A minibinder against a bacterial TlpA family protein disulfide reductase

We began with a 63-residue minibinder modelled against a bacterial protein disulfide reductase of the TlpA family, with its second strand lying along one of the target's loops. Every structure here was computed, and each effect on binding comes from calculation rather than experiment.

The target: MGVNDKAPDFSVVTDSGRRISRSDFGGRLLVLNFWATWCPPCLEEIPSLEELHKRLSAAGVVVLGISVDNDAEAYRRFLEQARVSFLTARDPEARIASRYGTFKFPETYLIDRHGRVREKIIGTADWTEPELFERVRRLSGET

The starting design: MIKILLSEAPEEIRERFEELVERAKRVYGAENVGGPYDVLFDPENNVFFQFSGDTVYVLIPPR

Here is the predicted structure of the unmutated complex.
Amino acid sequence: MGVNDKAPDFSVVTDSGRRISRSDFGGRLLVLNFWATWCPPCLEEIPSLEELHKRLSAAGVVVLGISVDNDAEAYRRFLEQARVSFLTARDPEARIASRYGTFKFPETYLIDRHGRVREKIIGTADWTEPELFERVRRLSGET
Amino acid sequence: MIKILLSEAPEEIRERFEELVERAKRVYGAENVGGPYDVLFDPENNVFFQFSGDTVYVLIPPR
């Protein structure tokens, strides 16, 4: 998956029961994160992803965490304990990650309002680090 | 989730791991691959490889 490529479609049922697709985020910047509860480097960035969500949701940034956990109870327990409030869904067969060509976890895609991949962040990140935070904010403001 | 040692995995899986590591090194830089708890994903086989010290585990999700 290269920069400026059209992001692959997906459809997933969120933990709240709502079906969503990539196109549902038209007009907004999508921060699409692939993770699992058994992946320590994935968990390391969850707090800063939550902070990004809280600070930029009103600016048109949507954070969506797609977990590949097969253990639904471990997944639910972690989200509750970590007080995750951004959108989450499980993809236990890793179909979405597979379609995106992700081969290292965690990996996060910044998908602009027109559905194009603007950046792929490989590995653990601090989403509150000033340069990364401003890049996300700047992308969310583009017309 | 079935978890086995890479050293005990079928030869095909071990060869696939080596291919993924080489690709990851080219994409991410060699210094950024193989660290503690590093996780690689093989989408063709739906298999994960997790580094744990000097050991690598193969994680095989249930069908």

In that strand, the binder's Val39 and Phe41 formed backbone hydrogen bonds with the target's Phe105 and Phe103. The binder's first helix covered Phe103, its Asp38 made a salt bridge with Lys104, and its Met1, Val39, Phe48 and Leu59 gathered around the target's Trp38. Each new design carried one replacement in the binder and was compared with the baseline, the best design up to then.

We come first to Leu59Glu, in the fourth strand, where leucine had rested against the target's Trp38. With this replacement, the complex was predicted to form less readily. No reliable pose emerged, perhaps because a charged carboxylate is a poor partner for an indole ring.

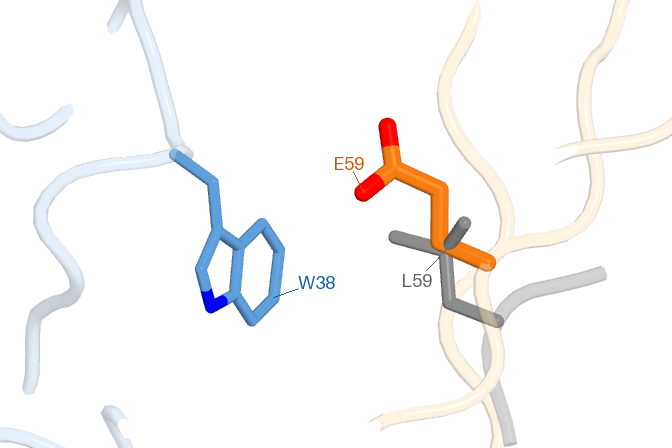
Leu59Glu beside the target's Trp38, with the old side chain gray, the new one orange and target residues blue. In every panel, a dashed line is a polar contact in that particular model; only those that persist from model to model count as bonds in the text.

Pro62Ala changed a loop residue that touched the target's Asn70. The computed outcome was no real change in binding. Alanine hydrogen-bonded to Asn70 through its backbone, apparently an even trade for the proline's contact.

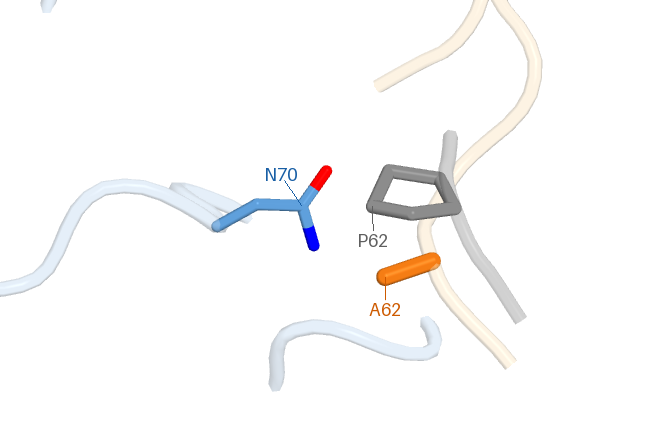
Pro62Ala with the target's Asn70.

In the first helix, Arg23Tyr replaced an arginine lying against the target's Phe103. Set against the baseline, this design was predicted to be an equivalent binder. Tyrosine kept the contact, suggesting that the positive charge was dispensable.

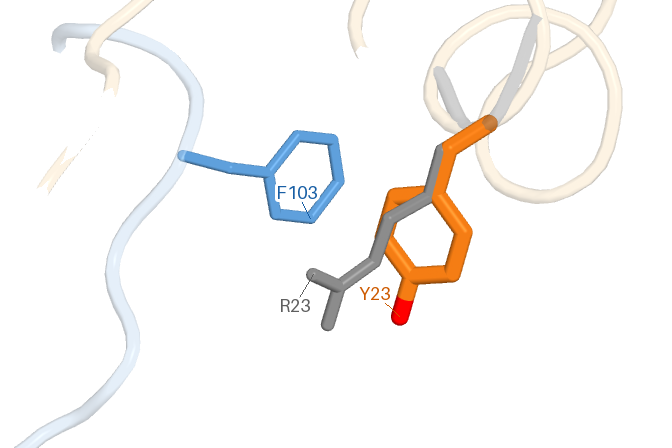
Arg23Tyr with the target's Phe103.

Phe41Pro altered the strand residue that touched the target's Ala94, Phe103 and Phe105 and paired with the backbone of Phe103. The complex was expected to form far less readily. Its arrangement was uncertain, but proline lacks an amide hydrogen and probably disrupted the pairing.

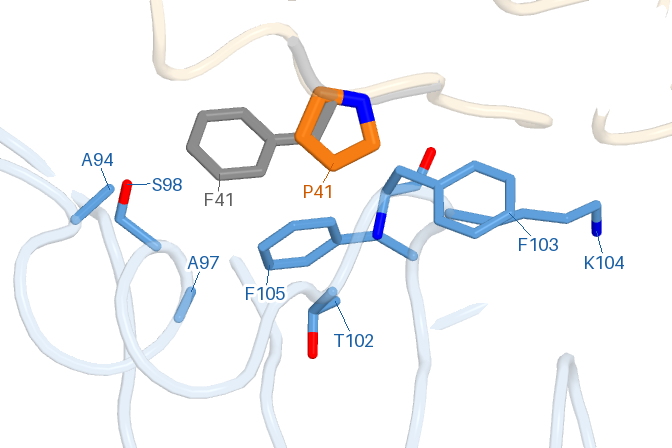
Phe41Pro laid onto the baseline's pose, near the target's Ala94, Phe103 and Phe105.

Next door, Leu40Glu replaced a leucine that leaned on the target's Lys104. The predicted result was a loss of binding, and the model settled on no clear pose. Glutamate might seem a natural partner for lysine, but leucine was probably covering the hydrocarbon part of that side chain, while the binder's Asp38 already met its charge.

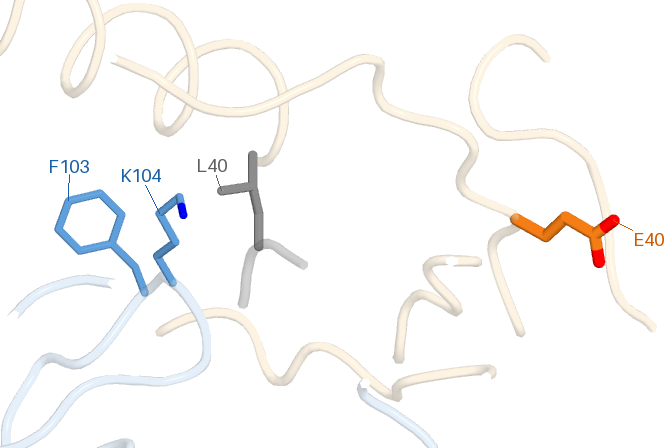
Leu40Glu laid onto the baseline's pose, with the target's Phe103 and Lys104.

Leu40Pro exchanged the same leucine beside Lys104. This design came out as a far weaker binder in the calculation, with no dependable placement. Proline likely both reduced the nonpolar cover and distorted the strand between its two paired residues.

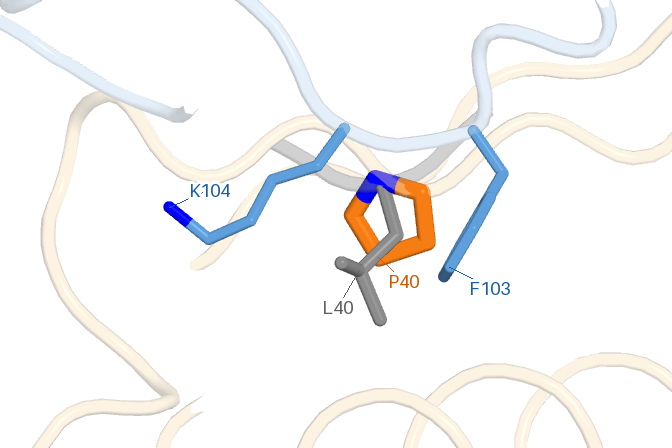
Leu40Pro laid onto the baseline's pose, with the target's Phe103 and Lys104.

Leu59Trp returned to the leucine against the target's Trp38. The complex was predicted to form less readily, and the pose was in doubt. Since glutamate had also fared worse, this spot seemed to suit a nonpolar side chain of moderate size.

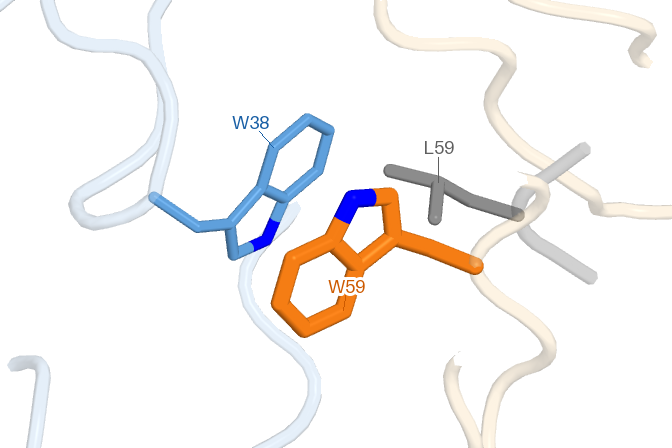
Leu59Trp with the target's Trp38.

Pro43Thr changed a loop proline touching the target's Ser98. The modelled outcome was essentially unchanged binding. Threonine touched the target's Ser98 and Gly101 and made a backbone hydrogen bond to Ser98, while the binder's Leu20 reached Phe103. More contacts, then, did not automatically make a better design.

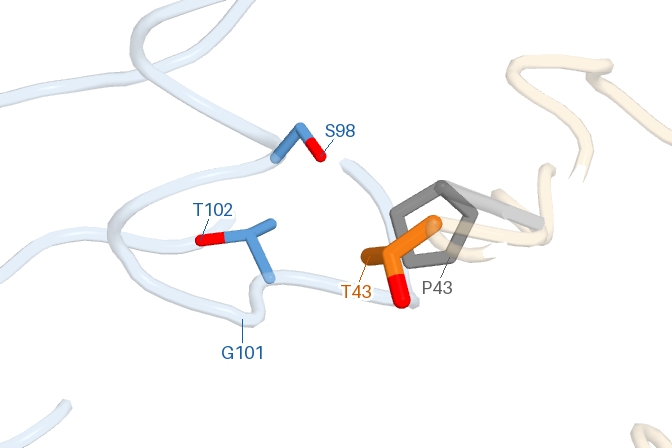
Pro43Thr with the target's Ser98, Gly101 and Thr102.

Leu40Thr again replaced the leucine lying along the target's Lys104. This design was predicted to be a weaker binder than the baseline and could not be placed with confidence. Threonine suits strands well, so the likelier trouble was a side chain too short and polar to cover the lysine.

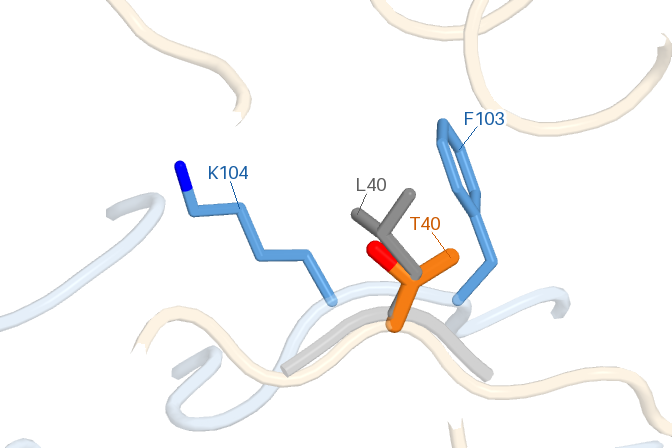
Leu40Thr with the target's Phe103 and Lys104.

Phe41Trp put a larger ring where phenylalanine had met the target's Ala94, Phe103 and Phe105. The complex was expected to form less readily. No trustworthy pose resulted, and the broad, rigid indole may have been hard to accommodate.

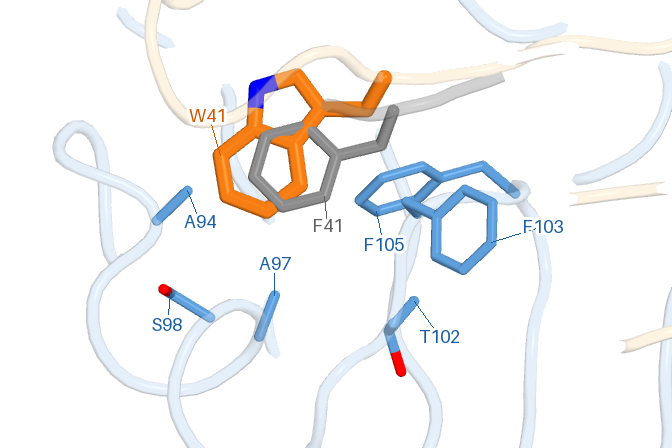
Phe41Trp among the target's Ala94, Ser98, Phe103 and Phe105.

Phe41Arg put a long, charged side chain at that same position among Ala94, Phe103 and Phe105. The predicted outcome was a large gain in binding, and this design became the baseline. Arginine kept those contacts and the backbone pairing, and added hydrogen bonds to the target's Ser98 and the backbone of Glu93. Elsewhere, the binder's Leu20 reached Phe103 and its Tyr28 hydrogen-bonded to the backbones of Phe103 and Lys104, though its Phe48 lost touch with Phe105. Arginine's slender stem probably stood in for the ring, while its tip satisfied polar groups that phenylalanine could not.

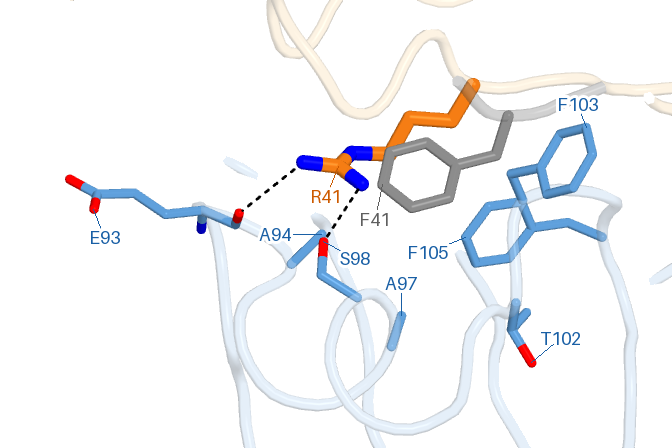
Phe41Arg among the target's Glu93, Ala94, Ser98, Phe103 and Phe105.

With Arg41 in place, Asn32Leu changed a loop residue whose backbone hydrogen-bonded to the target's Lys104. Against the new baseline, it was computed to be a weaker binder. Leucine kept that bond and also touched the target's Ile122, so the contacts did not explain the loss. Asparagine may have better suited the loop's shape.

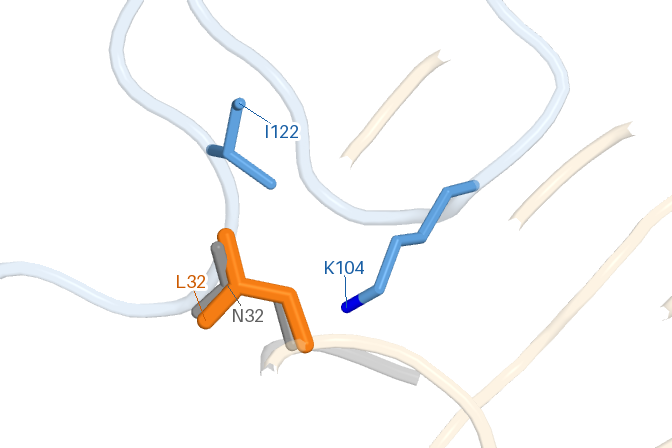
Asn32Leu with the target's Lys104 and Ile122.

Arg23Trp revisited the helix arginine against the target's Phe103. The complex was predicted to form far less readily, and no convincing pose was found. Tyrosine had been tolerated, albeit on the earlier baseline, so the problem was probably tryptophan's bulk rather than its aromatic character.

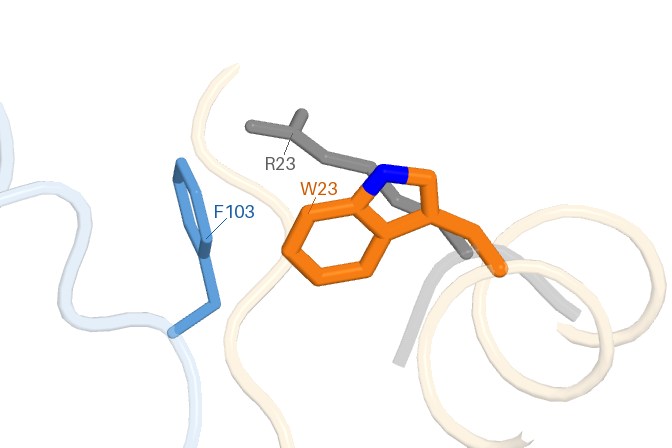
Arg23Trp with the target's Phe103.

Glu18Arg reversed a charge on the first helix, at a residue with no steady hold on the target. The calculated outcome was no appreciable change in binding. Arginine made no lasting contact either, presumably because this position lay outside the interface.

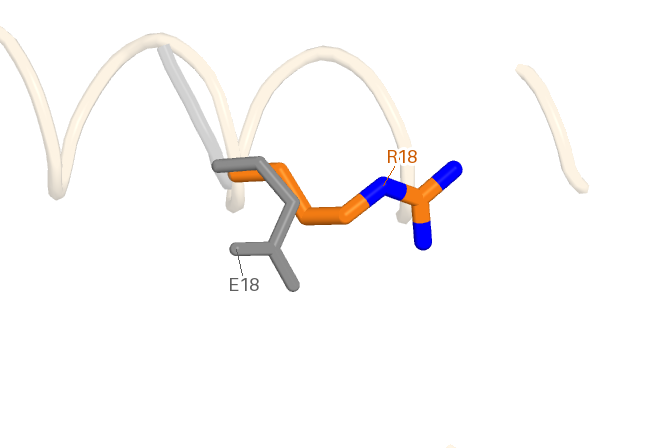
Glu18Arg, with no target residue close enough to draw.

Asn32Trp replaced the loop asparagine whose backbone bonded to the target's Lys104. This design was predicted to be a far weaker binder, with an unresolved pose. Taken with leucine, it suggested that the loop took poorly to hydrophobic side chains, especially large ones.

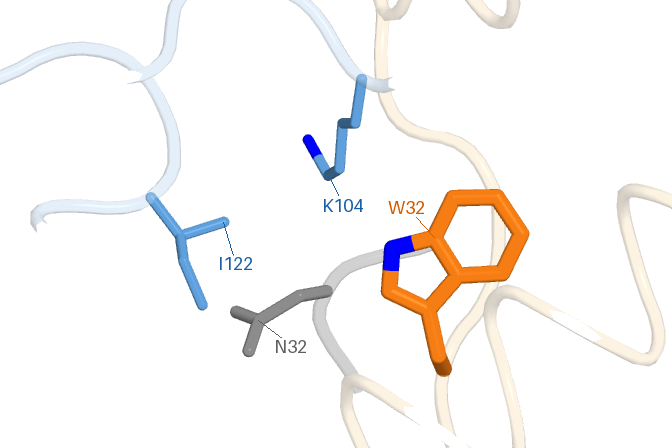
Asn32Trp laid onto the baseline's pose, with the target's Lys104 and Ile122.

Phe48Tyr added a hydroxyl to the third-strand ring that touched the target's Trp38 and Val68. The complex was expected to form more readily, and this design became the baseline. Tyrosine held both contacts and regained the one with Phe105, while the binder's Pro61 lost contact with the target's Asn70. No hydrogen bond from the hydroxyl to the target appeared, so the slightly longer side chain may simply have filled the space better.

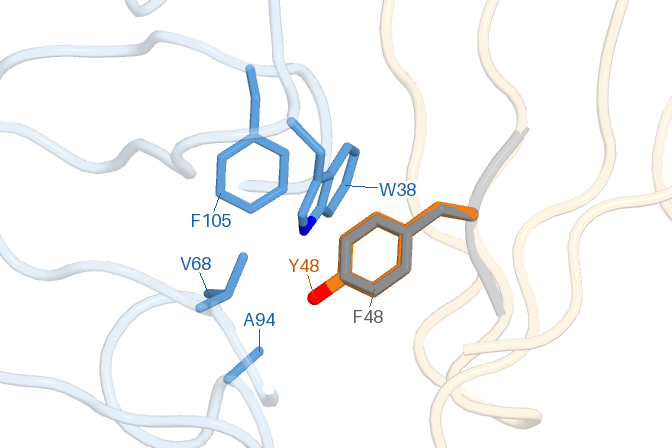
Phe48Tyr among the target's Trp38, Val68, Ala94 and Phe105.

Ser52Asp, in the same strand, changed a serine that had no consistent contact with the target. The predicted outcome was no real change in binding. Aspartate also stayed clear, which likely explains why its charge mattered little.

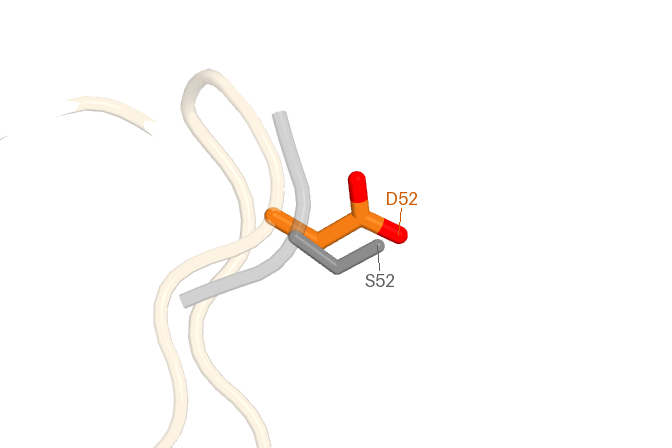
Ser52Asp, with no target residue close enough to draw.

The best design overall was Phe41Arg + Phe48Tyr. It was predicted to bind far better than the starting design, and its interface was modelled with confidence.

Its sequence: MIKILLSEAPEEIRERFEELVERAKRVYGAENVGGPYDVLRDPENNVYFQFSGDTVYVLIPPR

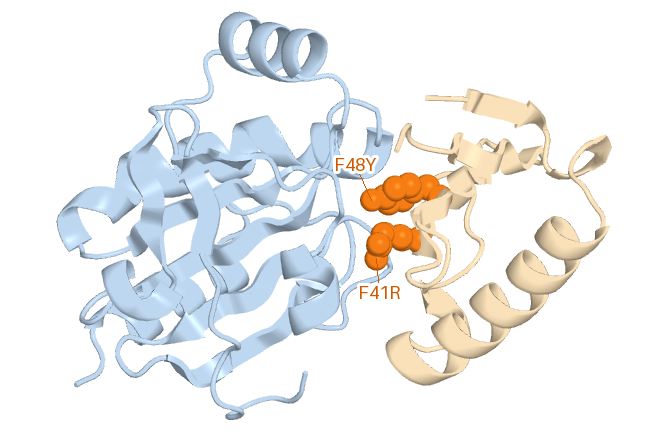
The final complex, with the target pale blue, the binder pale orange and the side chains that differ from the start as orange spheres.

So what did this target want? The predictions favored an intact strand, with the binder's Val39 and Arg41 paired to the backbones of the target's Phe105 and Phe103. At binder position 41 they favored a long, flexible side chain able to lie against those rings and donate hydrogen bonds to the target's Glu93 backbone and Ser98. They preferred leucine at 40 along the target's Lys104, beside the salt bridge from the binder's Asp38, and tyrosine at 48 and leucine at 59 against the target's Trp38. The first helix covered the target's Phe103, with arginine or tyrosine tolerated at 23, and the nearby loop did best with asparagine at 32.

Binder positions 18, 43, 52 and 62 were indifferent to the replacements tried. The predictions counted against proline at 40 or 41, glutamate at 40 or 59, threonine at 40, leucine at 32, and tryptophan at 23, 32, 41 or 59.